# Shaping a minibinder against ribosomal silencing factor RsfS

The target is RsfS from a Clostridiales bacterium: MEKQLLIQKITSILLDKKCKNVLSIDVSEKTDVTEAYVVCSARNPSAAKAAYEELCAKLEPEDVYTAGVDGLREGKWIVMDYGKVIVHIFHTSMRDLYQFEKLWSDEDGKNVTRYEDEE

The starting design is an 85-residue minibinder: PSLYGLLHLFAGADEETAREYIREIVRELRRLDSEDAYARLVRFLRRAGRMRPIFMRGVPPEDRDFVLEAIREGNAALRRRARRR

Folding the sequences together gives this model.
């Protein structure tokens, strides 16, 4: 699946699962580790796990599988590695503590796309 | 904290902050004490490019033998996963 379409599908699914502060960060010119991050906040560990499950349920029928998942047991910071795109589902407290997007954002924010919370 | 998450914080950090994340990563590797955790470290380091030597230099001296063994075990685990049943 093409990177931009994958980001669009991931962010749409996360918004549908009521994740907040959803954004994507293009890091293709900053690191070799991946091309993009998708970051979101979940209100509690159960919500984070539900977002994880929905991503699997919606993407696996399209032959999109993670190469690795971390943090699922605790549900406080789940990382899903889709290769070119890595998804970070934070419990809100973990999002605030680490401020992950701050490390990867350009000074002017041009590499960040923010997705509007609808609820 | 998520081990993969800490690795991706490390990858975006300046050198001073990177050392703090390396200490956290080592602490988490010790806590998890698992083949799966070591495999995730190795998978990351294989993709890390120029951040790999920064990681290795930043490991506290007292943790170097542990990290080297974790890498060895992680590599072994990844080789087993590549094999069919």
């Amino acid at each position: 699946m093409e990177k931009q379409l994958l980001i669009q599908k991931i962010t749409s699914i996360l918004l549908d699962k009521k994740c907040k502060n959803v954004l994507s960060i293009d890091v293709s010119e900053k690191t070799d580790v991946t091309e993009a991050y998708v970051v979101c906040s979940a209100r509690n560990p159960s919500a984070a796990k539900a977002a994880y499950e929905e991503l699997c349920a919606k993407l696996e029928p399209e032959d999109v599988y993670t190469a690795g998942v971390d943090g699922l047991r605790e549900g406080k910071w789940i990382v899903m590695d889709y290769g070119k795109v890595i998804v970070h589902i934070f419990h809100t407290s973990m999002r605030d503590l680490y401020q992950f997007e701050k490390l990867w954002s350009d000074e002017d924010g041009k590499n960040v796309t923010r997705y509007e919370d609808e609820e | 904290p998520s081990l993969y998450g800490l690795l991706h914080l490390f990858a975006g950090a300046d050198e001073e902050t990177a050392r703090e994340y390396i200490r956290e990563i080592v602490r988490e590797l010790r806590r998890l004490d698992s083949e799966d955790a070591y495999a995730r470290l190795v998978r990351f380091l294989r993709r890390a490019g120029r951040m790999r030597p920064i990681f290795m230099r930043g490991v506290p001296p007292e943790d170097r033998d542990f990290v080297l063994e974790a890498i060895r075990e992680g590599n072994a685990a990844l080789r087993r996963r590549a094999r069919r049943r």

The site on RsfS combines a largely hydrophobic strand surface (Y37, W77, V79, I86) with the helical residues Y98, F100, L103 and W104. It also includes the acidic D70 and D81 and a loop bearing V33. The binder meets it mainly through its N-terminus and first helix, supported by helices 2 and 3. All structures and outcomes here are computed, and none comes from a binding measurement.

## Y4K, L6W and A13L

With Y4K, L6W and A13L together, predicted binding is weaker than for the starting design. Originally, binder Y4 lies against target D70, V79 and D81, hydrogen bonding to both acids, while L6 rests on target Y98 and A13 grazes target L103. The variant cannot be placed reliably, and no single edit can be blamed.

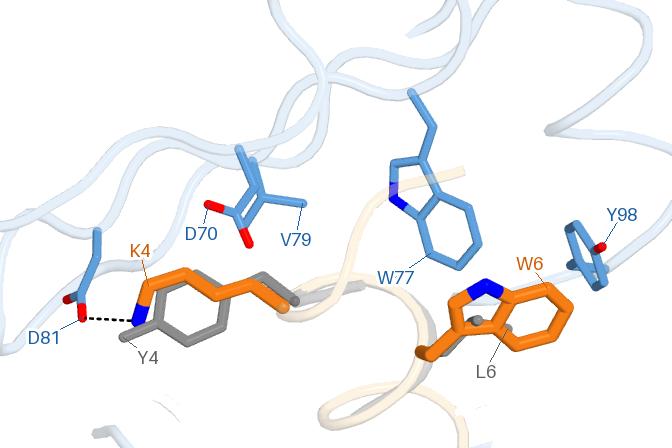
Y4K and L6W near target D70, V79, D81 and Y98, with old side chains gray, new ones orange and target residues blue. Dashes in these pictures mark polar contacts in a single prediction; the discussion ignores those that don't recur across predictions.

## Y21F

Predicted affinity rises with Y21F, in helix 2. The tyrosine touches target Y98, whereas the phenylalanine touches both Y98 and L103. Removing the hydroxyl probably lets the ring settle more comfortably on this nonpolar patch. This becomes the best design so far.

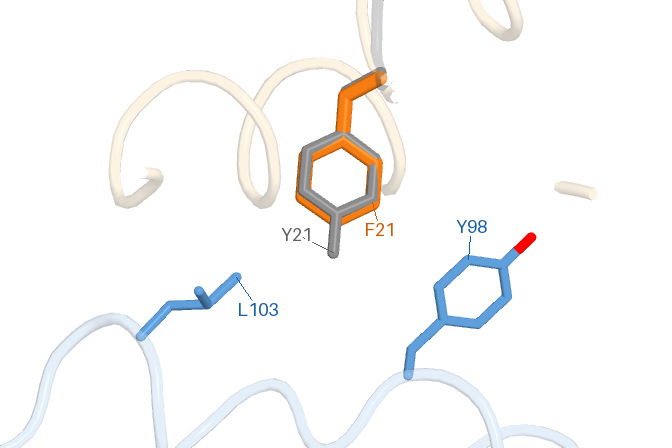
Y21F beside target Y98 and L103.

## S2H

S2H makes predicted binding weaker. In the binder's N-terminal loop, serine hydrogen bonds to target D70 and sits against W77. The larger histidine may fit poorly there, although its placement is uncertain. Serine stays.

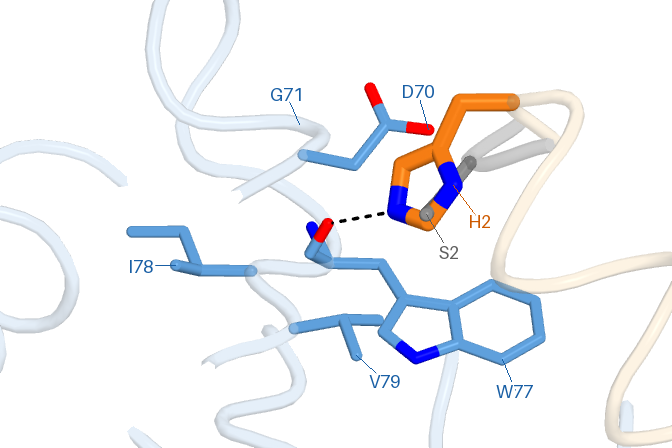
S2H among target D70, G71, W77 and V79.

## P1S

When P1S changes the binder's first residue, predicted affinity falls. Proline only brushes target M94 and Y98, while serine gains a backbone hydrogen bond to target E74. These contacts do not explain the decline, and the edit is dropped.

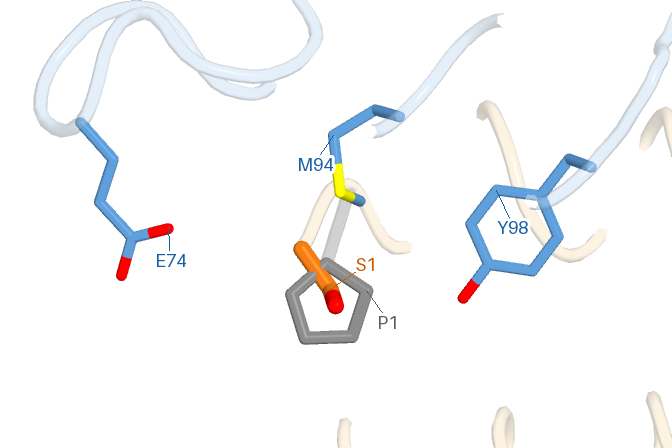
P1S with target E74, M94 and Y98.

## L6P

With L6P, predicted binding is far weaker. The leucine in helix 1 leans on the aromatic rings of target W77 and Y98, and the variant has no dependable bound arrangement. Proline lacks the amide hydrogen that a helix uses, so it may distort the backbone as well as remove packing. Leucine stays.

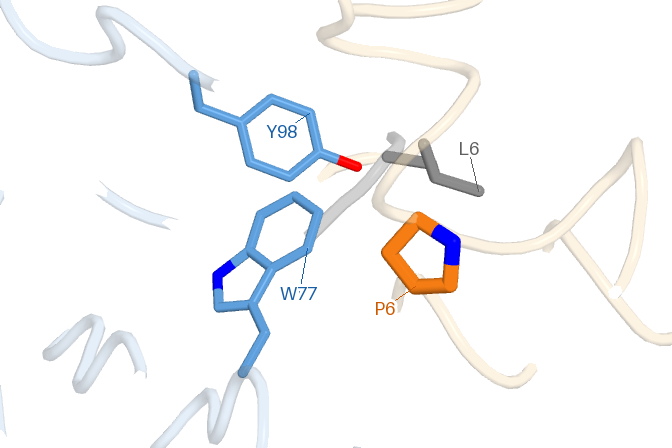
L6P next to target W77 and Y98.

## H8Y

H8Y, also in helix 1, lowers predicted affinity. Histidine nestles among target Y37, H88 and F100, with a hydrogen bond to Y37 and a backbone hydrogen bond to W104. Tyrosine may be too large for this space, though no trustworthy structure of the variant confirms it. The edit is set aside.

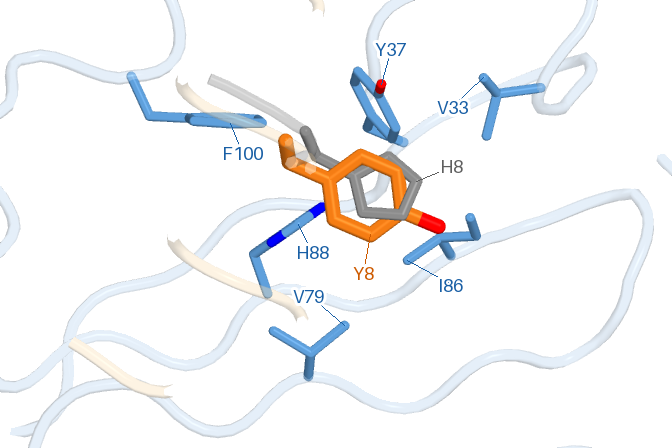
H8Y among target Y37, I86, H88 and F100.

## M51Y

With M51Y, in helix 4, predicted affinity rises sharply. Methionine makes no lasting contact, but tyrosine hydrogen bonds to target T31 and rests against V33. A ring tipped with a hydroxyl seems well matched to a loop offering both polar and nonpolar groups.

Elsewhere, binder P1 gains contact with target W77, E24 settles against target Y98, and R47 bonds to the backbone of target G83. The best design so far now carries Y21F and M51Y.

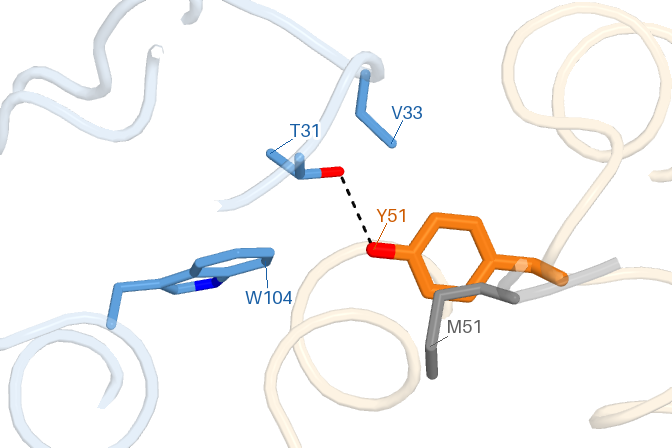
M51Y with target T31, V33 and W104.

## S2H in the M51Y design

S2H in this new setting leaves predicted binding far weaker. Histidine keeps serine's partners, target D70 and W77, and adds a hydrogen bond to the W77 backbone. However, binder L3 loses its backbone bond to D70, P1 leaves W77, and Y4 no longer presses against target D81. The bulkier residue appears to make its contacts at its neighbours' expense, and it is not kept.

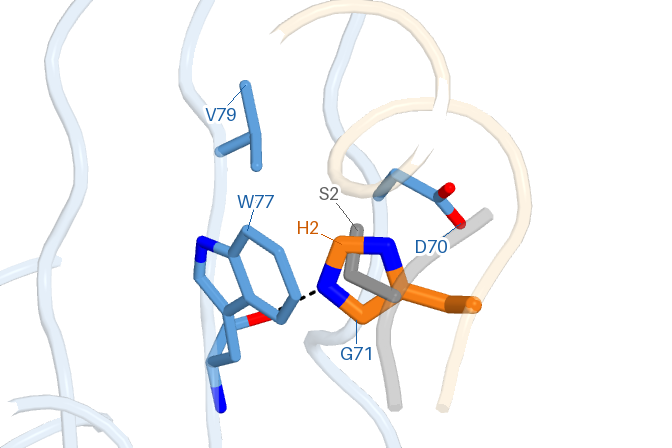
S2H beside target D70, G71, W77 and V79.

## P1S, S2H and Y4Q

Combining P1S, S2H and Y4Q makes predicted affinity fall steeply. Position 1 trades target W77 for a hydrogen bond to D70, position 2 loses its own bond to D70, and position 4 loses target D81. The binder shifts, separating L6 from target W77 and Y98 and breaking the H8 backbone bond to target W104. The individual effects cannot be separated, and the combination is dropped.

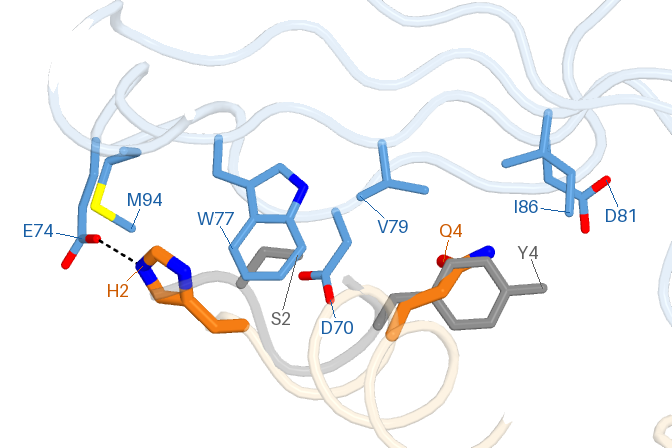
Y4Q and S2H near target D70, W77, V79 and D81.

## P1S in the M51Y design

P1S alone now leaves predicted binding about the same. A backbone hydrogen bond to target E74 replaces proline's contact with W77. Binder R47 picks up target V33, while E24 stops resting on target Y98. Gains and losses may cancel, and the best design so far is unchanged.

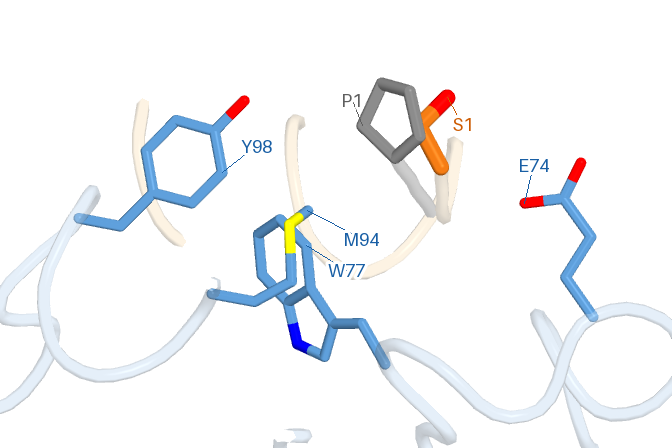
P1S near target E74, W77, M94 and Y98.

## H8L

Predicted affinity holds roughly steady with H8L. Leucine gives up histidine's hydrogen bonds and its contact with target H88, but keeps Y37 and F100 and reaches I86. Elsewhere, binder R47 replaces F44 against target V33, and P1 leaves target W77. Nonpolar bulk of suitable size can apparently stand in for the polar bonds at position 8. With no clear gain, histidine stays.

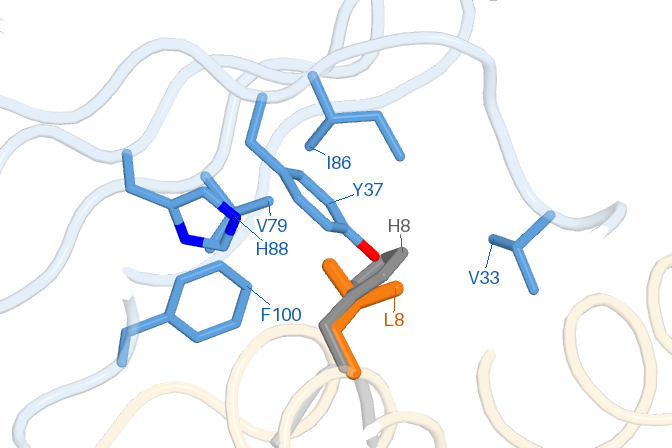
H8L among target Y37, I86, H88 and F100.

## R27E and R31E

The helix 2 charge reversals R27E and R31E weaken predicted binding. R27 has no stable partner, R31 only skims target E74, and neither glutamate engages the target. Direct contacts explain little, but added negative charge may be unfavorable near an acidic site. Both arginines remain.

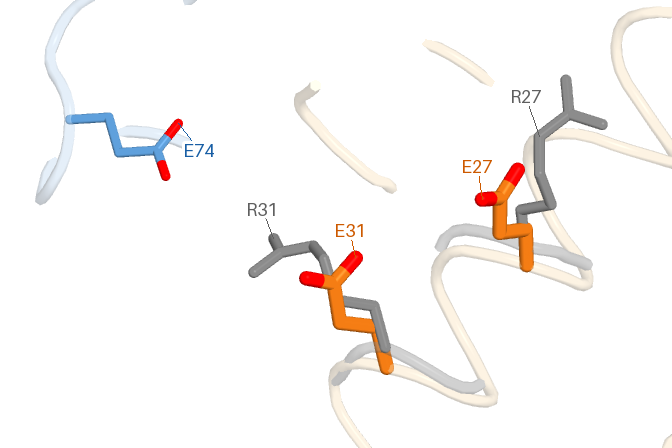
R31E and R27E with target E74.

## P1S and L9A

When P1S is paired with L9A, predicted binding is stronger. Serine again exchanges target W77 for a backbone bond to E74. In helix 1, L9 touches target W77, Y98, F100 and L103, whereas alanine touches only F100.

Since P1S alone makes little difference to the same design, the gain points to L9A, at least alongside S1. The smaller side chain may let the helix seat more easily. Both edits are carried forward.

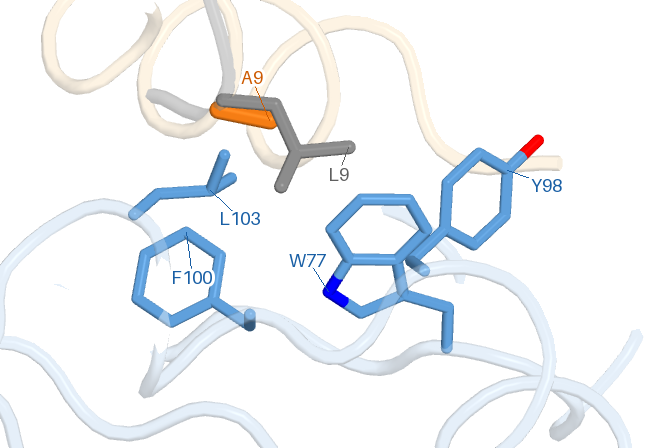
L9A facing target W77, Y98, F100 and L103.

## H8G and G12A

With H8G and G12A, predicted affinity falls sharply, and the variant finds no convincing placement. H8G removes the side chain lodged among target Y37, H88 and F100, while G12A adds a methyl where helix 1 just reaches target L103 and W104. An empty pocket, a looser helix or crowding could each contribute. Neither edit is kept.

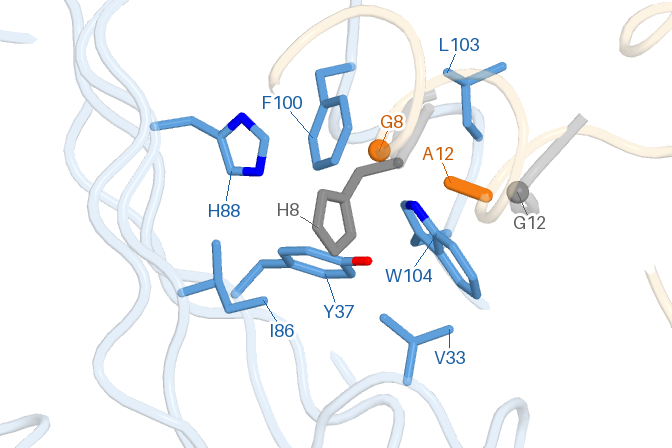
H8G and G12A, overlaid on the earlier design's pose, near target Y37, H88, F100, L103 and W104.

## Y4R, E24F and F44V

Together, Y4R, E24F and F44V make predicted binding far weaker. Beforehand, Y4 engages target D70, V79 and D81, E24 hydrogen bonds to target Y98, and F44 covers target V33. With three helices altered and the resulting complex uncertain, the cause cannot be assigned. All three edits are discarded.

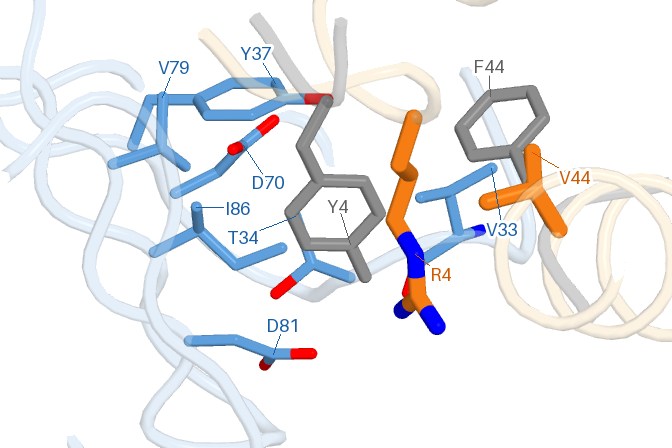
Y4R and F44V, superimposed on the earlier design's pose, near target V33, D70, V79 and D81.

## A13L

A13L on its own brings a large fall in predicted affinity. Alanine, in the loop after helix 1, makes only glancing contact with target L103, and the leucine variant cannot be positioned with confidence. There may be little room here, which could also have affected the first design that included this edit. Alanine stays.

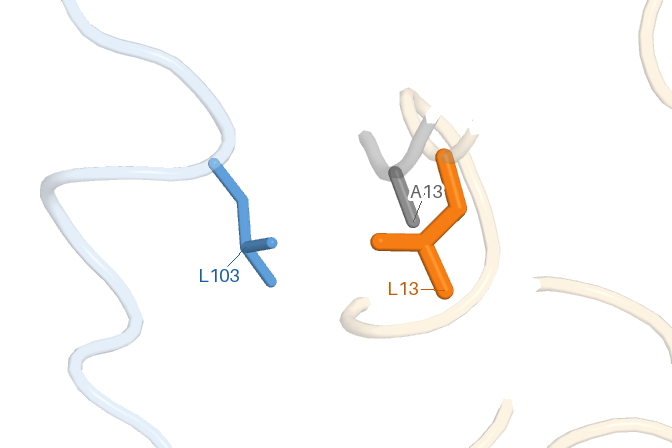
A13L beside target L103.

## Y4Q, R40K and G49P

With Y4Q, R40K and G49P, predicted binding is stronger. Q4 loses target D81 but retains V79 and the backbone bond to D70. In helix 3, K40 replaces arginine's hydrogen bond to the target V69 backbone with a salt bridge to D70. Position 49, in helix 4, has no persistent contact before or after, though proline could stiffen the local backbone.

Binder H8 also switches its hydrogen bond from target Y37 to H88 and reaches I86, while A48 meets target V33. No edit can take sole credit, and all three enter the best design so far.

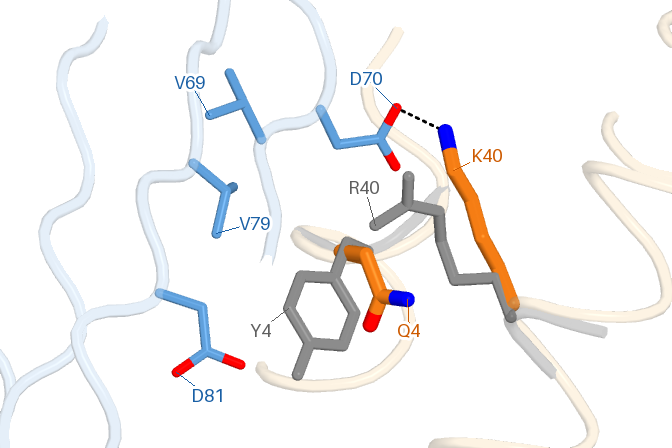
Y4Q and R40K with target V69, D70, V79 and D81.

## H8V

Predicted affinity falls with H8V. Valine touches target Y37, H88, F100 and W104 but loses I86 and histidine's hydrogen bonds, and binder A9 parts from F100. Shorter than leucine and less suited to a helix, valine may be unable to make up for the missing bonds. Histidine is retained.

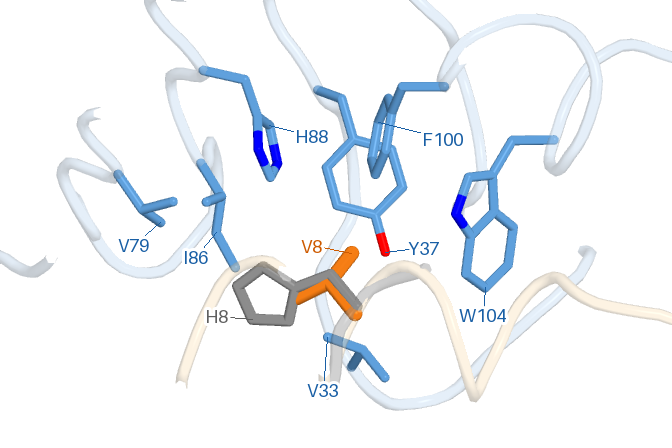
H8V among target Y37, I86, H88, F100 and W104.

## E24A

E24A leaves predicted binding essentially unchanged. Glutamate lies against target Y98 and hydrogen bonds to it, while alanine does neither. That bond may barely repay the cost of stripping water from a charged group. The edit is not adopted.

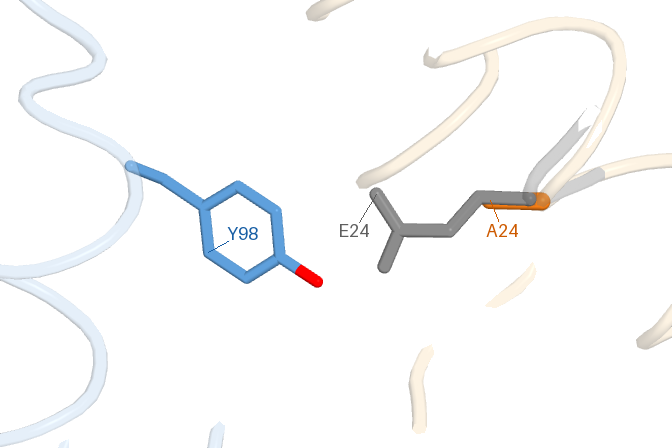
E24A beside target Y98.

## The resulting design

The best design overall carries P1S, Y4Q, L9A, Y21F, R40K, G49P and M51Y. Its interface is confidently modelled, and its predicted binding is far stronger than that of the starting design.

Its sequence is: SSLQGLLHAFAGADEETAREFIREIVRELRRLDSEDAYAKLVRFLRRAPRYRPIFMRGVPPEDRDFVLEAIREGNAALRRRARRR

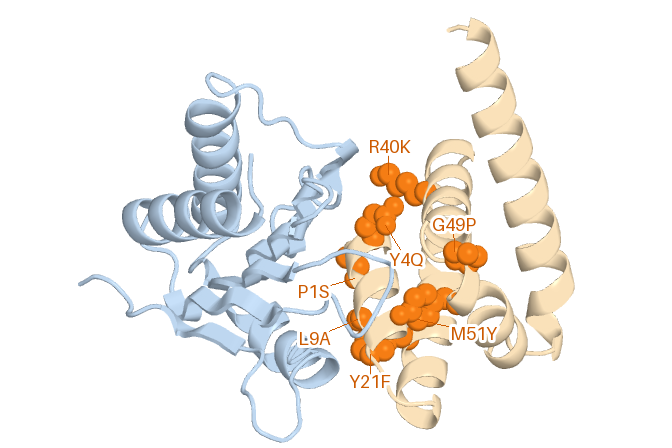
The whole final complex, with RsfS pale blue, the binder pale orange and side chains that differ from the start as orange spheres.

## What RsfS wants from a binder

The predictions favor a closely fitted first helix, with binder positions 3 and 4 making backbone hydrogen bonds to target D70. They prefer a small serine at 2 beside target W77 and leucine at 6 against W77 and Y98. Position 8 suits a medium-sized histidine or leucine against target Y37 and F100, and position 9 suits alanine, in company with serine at 1.

Around this core, the predictions favor phenylalanine at binder position 21 on target Y98 and L103, and especially tyrosine at 51 on target T31 and V33. Glutamine at 4, lysine at 40 and proline at 49 are favored as a set, while the glutamate at 24 appears dispensable.

For predicted affinity, the binder edits to avoid are histidine at 2, proline at 6, tyrosine or valine at 8, glycine at 8 combined with alanine at 12, leucine at 13, and paired glutamates at 27 and 31.